Mutations in a minibinder against a stress responsive A/B barrel domain

The binder covered a largely helical patch on the Stress responsive A/B Barrel Domain from Proteinivoraceae. Two helical stretches of the target and their adjoining loops presented leucine, alanine, valine and proline side chains, bordered by glutamates, lysines and a histidine. The binder, a minibinder of 93 residues, lay against this surface with its second and third helices.

Target sequence: MIKHVVMFKLEEPTEENLKGAKELILAMFGKIEGLNSLEVGINVVESPRAYDLVLISTHENLEALKNYATHPVHLPVVEHMRKICKSIVSVDFEIE

Starting binder sequence: SRLRRAHQRKLPRIKNFLDFAAAFKEITDDYMVLINARKRELREAAGASPGERRAILREKRELERDMLETEMEALRAAGRAQREKARRAAGQQ

Every structure and binding outcome described here was predicted by computation, and none was measured. Each variant was made from the baseline, meaning the best design up to that point, and compared with it.

Variant 1. Threonine in place of Asn16 was predicted to be beneficial and entered the baseline. Both side chains, in the loop before the binder's second helix, rested against target Glu16. Elsewhere, binder Leu18 reached target Glu23, and binder Lys39 formed a salt bridge with target Glu33. The branched threonine may have steadied the loop, although its own contact did not explain the gain.

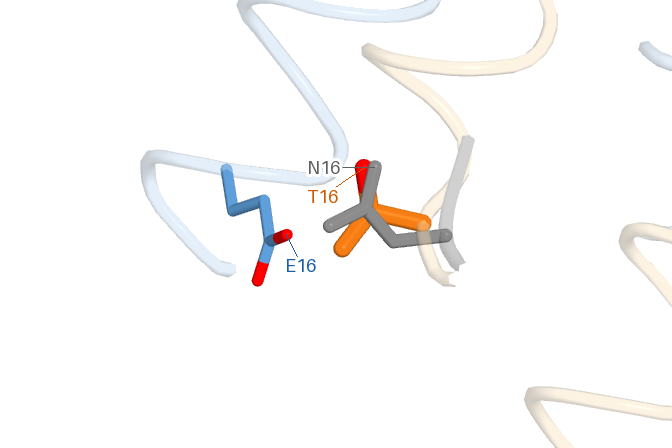
Threonine in place of Asn16 beside target Glu16, with the old side chain gray, the new one orange and target residues blue. These views use one predicted model apiece and draw its polar contacts as dashes; a bond that most other predictions lack is treated as absent in the text.

Variant 2. With alanine in place of Phe17, predicted affinity increased, and the mutation was carried forward. The phenylalanine, at the start of the second helix, had touched target Asn17, His80 and Ile84. Alanine instead sat against target Glu16 and hydrogen-bonded to it through the backbone. Binder Thr28 gained a hydrogen bond to target Lys31, while binder Met72 left target Glu79. Removing the ring may have let the helix settle into these polar contacts.

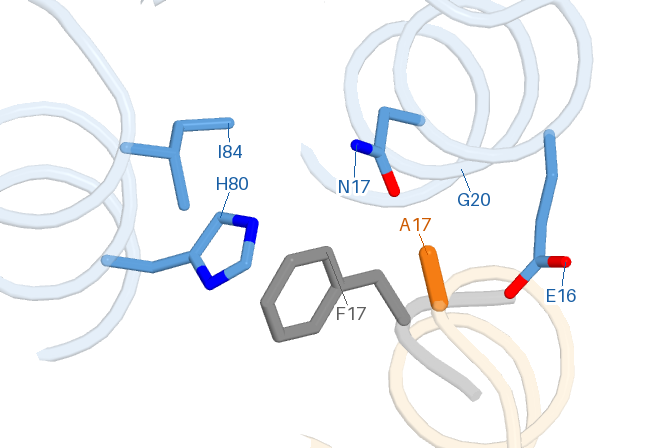
Alanine in place of Phe17, with target Glu16, Asn17, Gly20, His80 and Ile84.

Variant 3. Aspartate in place of Thr28 was predicted to be strongly deleterious and was discarded. From the second helix, threonine had hydrogen-bonded to target Lys31 and lain against both it and target Val73. The variant could not be placed on the target reliably. An acid near a lysine might seem attractive, but aspartate lacks threonine's methyl group and is costly to shield from water, which may have mattered more.

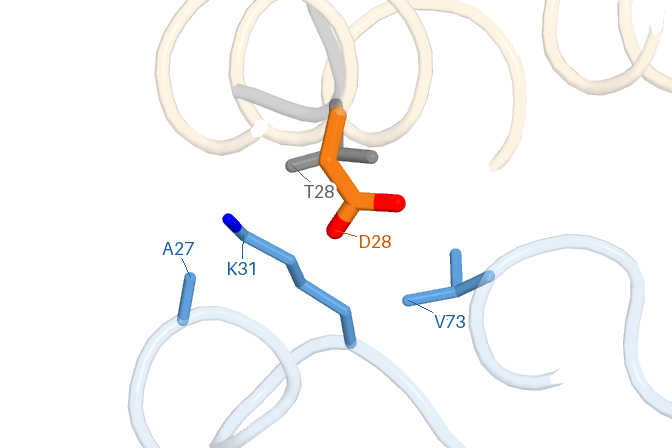
Aspartate in place of Thr28, overlaid on the earlier pose, with target Ala27, Lys31 and Val73.

Variant 4. With phenylalanine in place of Leu18 and asparagine in place of Asp29, the modelled interface deteriorated sharply, and neither was kept. On the second helix, leucine had covered target Lys19 and Gly20, and aspartate had formed a salt bridge with target Lys31. The binder now sat differently, with no stable partner for the phenylalanine and the asparagine hydrogen-bonded to target Lys83. Either mutation could have caused the move.

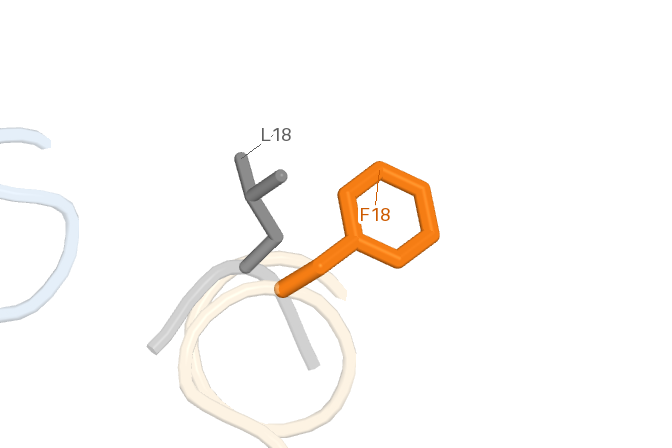
Phenylalanine in place of Leu18, with the old binder overlaid on the new pose and no target residue near enough to draw.

Variant 5. Glutamine in place of Leu68, together with glutamate in place of Gly79, decreased predicted affinity, so the baseline stood. Both lay in the third helix. Leucine had packed against target Leu75 and Pro76, whereas glutamine only grazed target Pro72 and Leu75. The new glutamate paired with target Lys83 but approached the like-charged target Glu79, and binder Lys39 lost its bridge to target Glu33. Poorer nonpolar packing, repulsion or both may have been responsible.

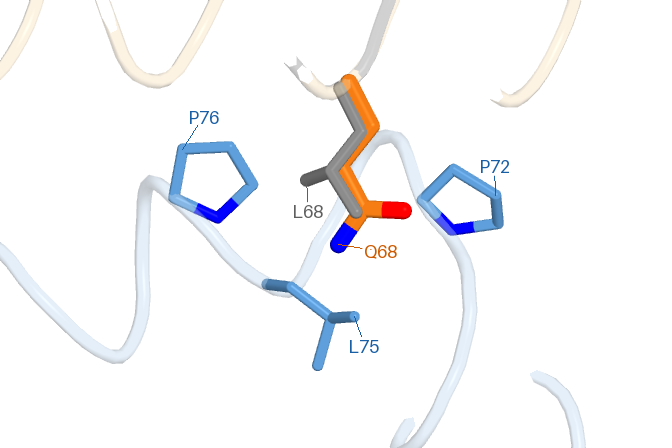
Glutamine in place of Leu68, with target Pro72, Leu75 and Pro76.

Variant 6. Tryptophan in place of Phe24 was predicted to be highly deleterious and was dropped. Phenylalanine had reached from the second helix into a hydrophobic cluster of target Leu24, Ala27, Met28, Val73, Pro76 and Val77. With tryptophan, no dependable arrangement of the complex emerged, suggesting that the larger indole did not fit between the target's helices.

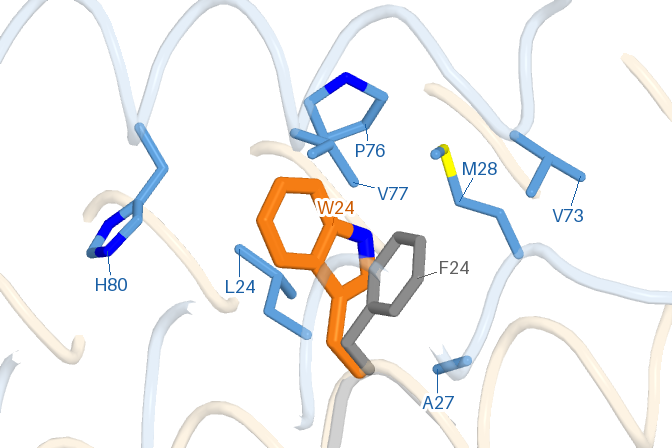
Tryptophan in place of Phe24, overlaid on the earlier pose, with target residues including Leu24, Met28, Val73 and Val77.

Variant 7. Arginine in place of Phe24 and tyrosine in place of Thr28 greatly decreased predicted affinity, and both were rejected. The original residues had engaged the target's hydrophobic cluster and its Lys31, but the variant's position was too uncertain to assign contacts. Putting a charge among nonpolar residues was a plausible cause, though its effect could not be separated from that of the bulky tyrosine.

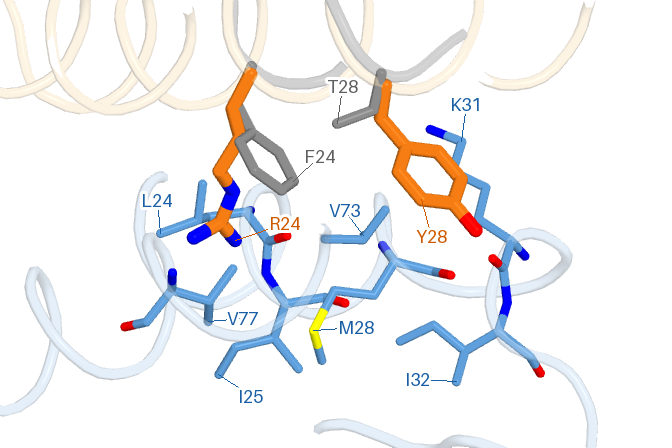
Arginine in place of Phe24 and tyrosine in place of Thr28, overlaid on the earlier pose, near target Leu24, Met28, Lys31 and Val73.

Variant 8. Glutamine in place of Phe20 with valine in place of Glu71 was predicted to be neutral, leaving the baseline unchanged. On the second helix, phenylalanine had met target Leu24 and His80, while glutamine only brushed the histidine. On the third, valine touched target Pro76 as glutamate had. Nearby contacts shifted, with target Pro76 losing binder Phe24 and gaining binder Leu75. A better nonpolar match at binder position 71 may have offset the loss of the ring.

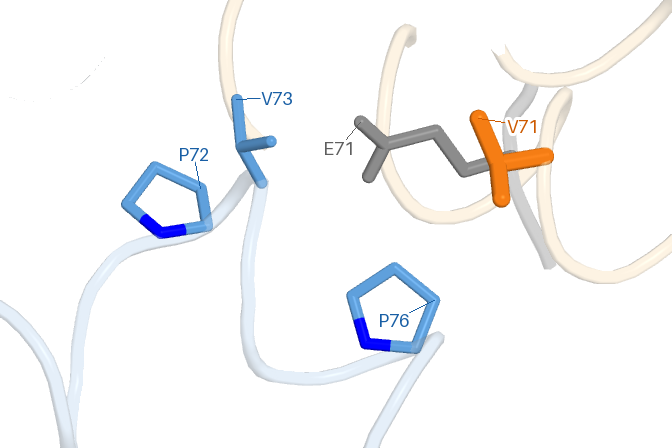
Valine in place of Glu71, with target Pro72, Val73 and Pro76.

Variant 9. With glutamate in place of Asp29, the modelled interface deteriorated severely, and aspartate was retained. The salt bridge to target Lys31 disappeared, and the binder adopted another pose, in which glutamate made only marginal contact with target Lys83. Since the charge was conserved, the result suggested that side-chain length and geometry mattered here.

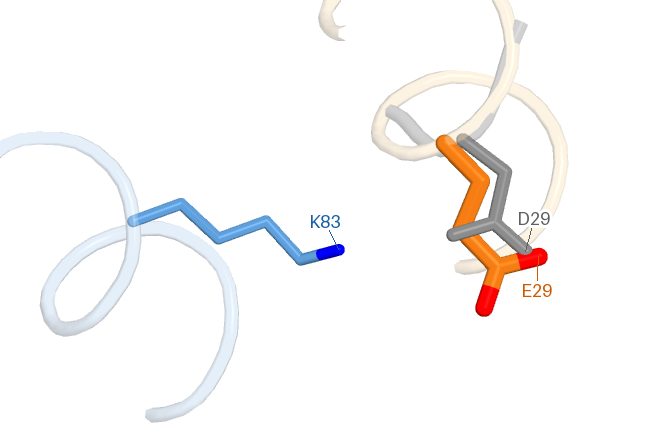
Glutamate in place of Asp29 near target Lys83, with the old binder overlaid on the new pose.

Variant 10. Isoleucine in place of Leu63 and alanine in place of Glu71 improved the modelled interface, and both third-helix mutations joined the baseline. Binder position 63 had no consistent target contact before or after. Alanine stayed against target Pro76, binder Met72 regained target Glu79, and binder Thr28 and Met32 lost target Val73. A small nonpolar group probably suited the proline ring better than a carboxylate did, but neither mutation was tested alone.

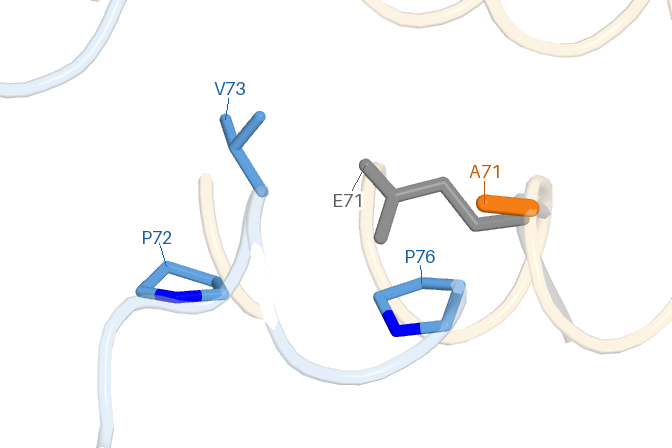
Alanine in place of Glu71, with target Pro72, Val73 and Pro76.

Variant 11. Tryptophan in place of Phe24, tried on the new baseline, again decreased predicted affinity greatly and was not kept. This time the contacts could be read: the indole retained target Leu24, Val73, Pro76 and Val77 but lost target Ala27. New contacts of binder Ala21 with target Gly20 and binder Thr28 with target Val73 did not compensate. The site appeared to select for shape as well as hydrophobicity.

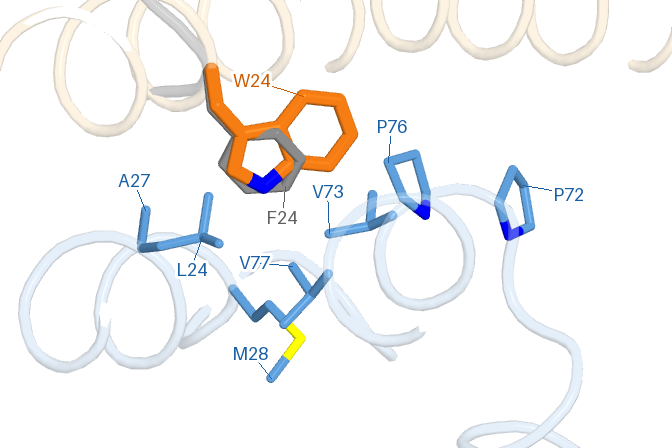
Tryptophan in place of Phe24, with target residues including Leu24, Ala27, Val73, Pro76 and Val77.

Variant 12. Lysine in place of Gln82 left predicted affinity about the same and was not adopted. Both side chains, late in the third helix, only skimmed target Glu12. The added positive charge produced no salt bridge, perhaps because a flexible lysine at the rim was equally well accommodated in water.

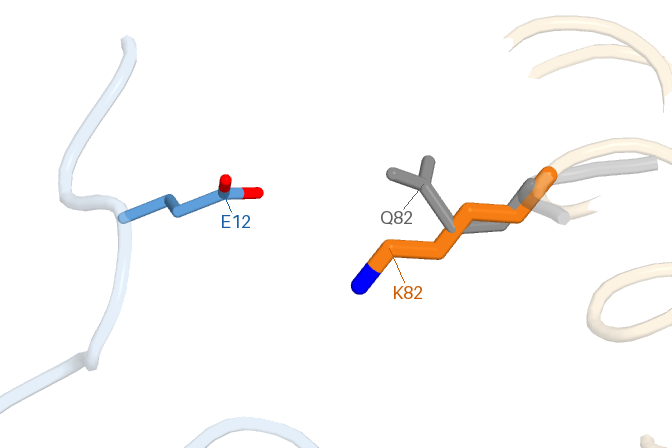
Lysine in place of Gln82, with target Glu12.

Variant 13. Phenylalanine in place of Leu11 with glutamate in place of Phe24 was predicted to be strongly deleterious, and the pair was discarded. Binder position 11, in the first helix, had no lasting target contact with either residue. At binder position 24, glutamate kept target Leu24 but lost target Ala27, Val73, Pro76 and Val77. Exchanging that ring for a charge was the likelier cause, though it was not isolated.

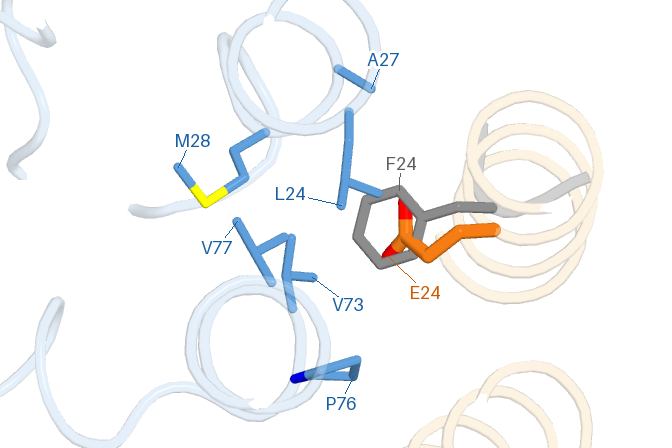
Glutamate in place of Phe24, with target Leu24, Ala27, Met28, Val73, Pro76 and Val77.

Variant 14. With leucine in place of Ala21, predicted affinity decreased, so alanine stayed. Both residues met target Glu23 and Leu24 from the second helix. However, binder Thr16 and Ala17 came away from target Glu16, breaking the backbone hydrogen bond, while binder Leu68 gained target Pro72. The larger side chain may have propped the start of the helix away from the target.

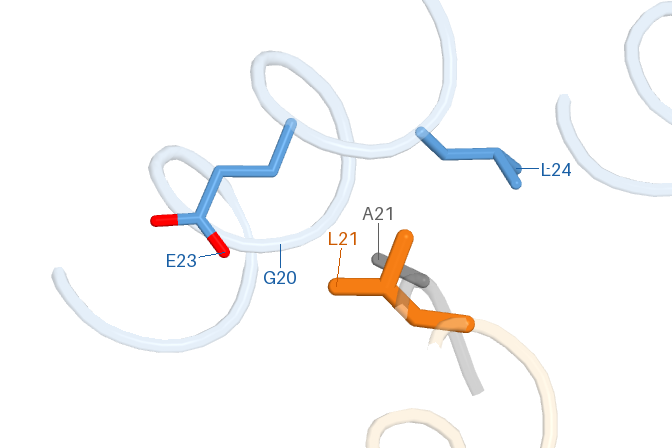
Leucine in place of Ala21, with target Gly20, Glu23 and Leu24.

Variant 15. Proline in place of Leu68 was predicted to be deleterious and was rejected. Leucine's contacts with target Leu75 and Pro76 gave way to contact with target Pro72, which binder Glu64 no longer touched. Proline has a short reach and cannot donate a backbone hydrogen bond, so it probably both removed packing and disturbed the third helix.

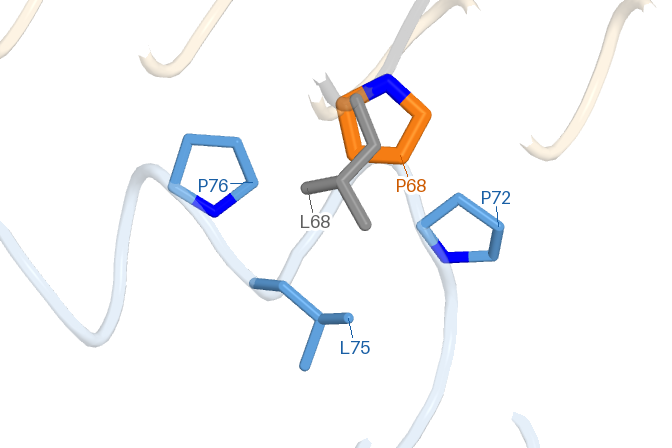
Proline in place of Leu68, with target Pro72, Leu75 and Pro76.

Variant 16. Histidine in place of Ala17 was predicted to be neutral, and the baseline kept alanine. Histidine gave up the contacts with target Glu16 and reached target Asn17, His80 and Ile84, as phenylalanine once had. Binder Ala21 gained target Gly20, and binder Phe24 gained target Met28. These exchanges apparently balanced, so a small residue was not essential here.

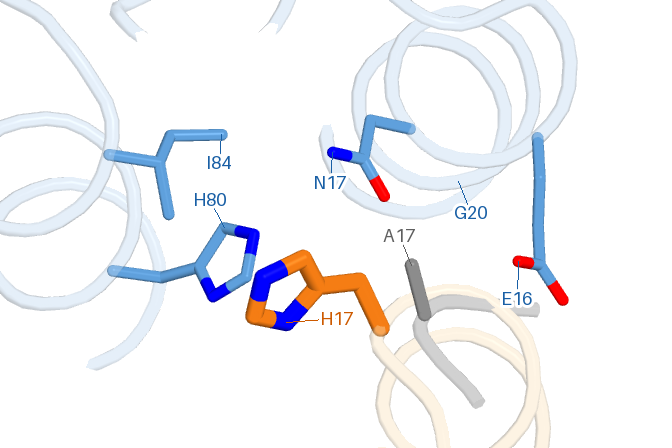
Histidine in place of Ala17, with target Glu16, Asn17, Gly20, His80 and Ile84.

Variant 17. With tryptophan in place of Leu68, the modelled interface was about as favorable as before, and leucine was retained. The indole lay on target Leu75 and Pro76, just as leucine had. This part of the surface seemed open enough to accept a large nonpolar group without rewarding the extra size.

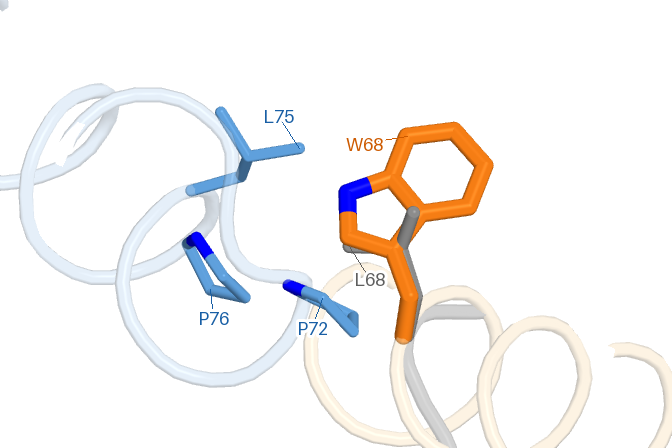
Tryptophan in place of Leu68, with target Pro72, Leu75 and Pro76.

Variant 18. Tyrosine in place of Ala17 and asparagine in place of Phe20 decreased predicted affinity steeply, and neither was carried forward. Tyrosine exchanged target Glu16 for target Asn17, Gly20 and Ile84. Asparagine lost target Leu24 and scarcely reached target His80. Binder Leu75 shifted from target Glu79 and His80 to target Leu24 and Pro76, and binder Arg76 formed a salt bridge with target Glu79. Lost packing at binder position 20 may have contributed, but glutamine there had been tolerated in another pairing, so the cause remained unresolved.

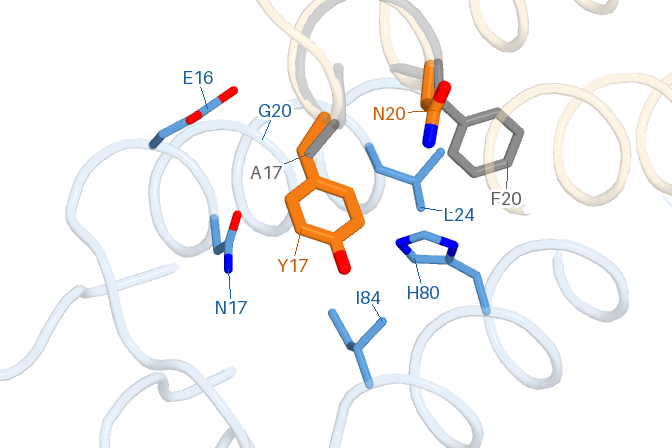
Tyrosine in place of Ala17 and asparagine in place of Phe20, with target Glu16, Asn17, Gly20, Leu24, His80 and Ile84.

The best design was variant 10, which carried threonine in place of Asn16, alanine in place of Phe17, isoleucine in place of Leu63 and alanine in place of Glu71. It was predicted to be far better than the starting binder, and its interface was modelled with confidence.

Final binder sequence: SRLRRAHQRKLPRIKTALDFAAAFKEITDDYMVLINARKRELREAAGASPGERRAILREKREIERDMLETAMEALRAAGRAQREKARRAAGQQ

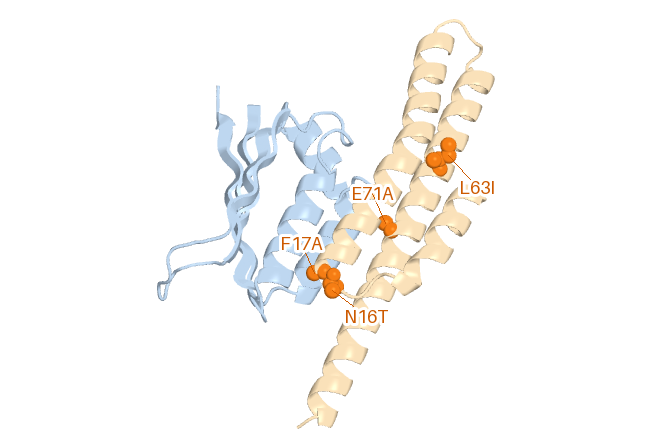
The final complex, with the target pale blue, the binder pale orange and side chains that differ from the start shown as orange spheres.

The predictions favored a binder centered on phenylalanine at position 24, set against target Leu24, Ala27, Val73, Pro76 and Val77. Along the same helix, they favored a small alanine at position 21, and threonine at 28 and aspartate at 29 to engage target Lys31. Binder Thr16 and Ala17 hydrogen-bonded to target Glu16, although histidine served about as well at binder position 17. Binder Leu18 and Phe20 added nonpolar packing and binder Lys39 paired with target Glu33, but their individual worth was not established. On the third helix, the predictions favored leucine or tryptophan at position 68, over target Leu75 and Pro76, and were consistent with a small nonpolar residue at binder position 71.

The binder changes that the predictions disfavored on their own were tryptophan at 24, leucine at 21, aspartate at 28, glutamate at 29 and proline at 68. Charged residues at 24, asparagine at 29 and glutamine at 68 also fared poorly, though only in combination with other mutations. Overall, the modelled target preferred a closely fitted nonpolar center flanked by short polar side chains, with the clearest room for extra bulk at binder position 68.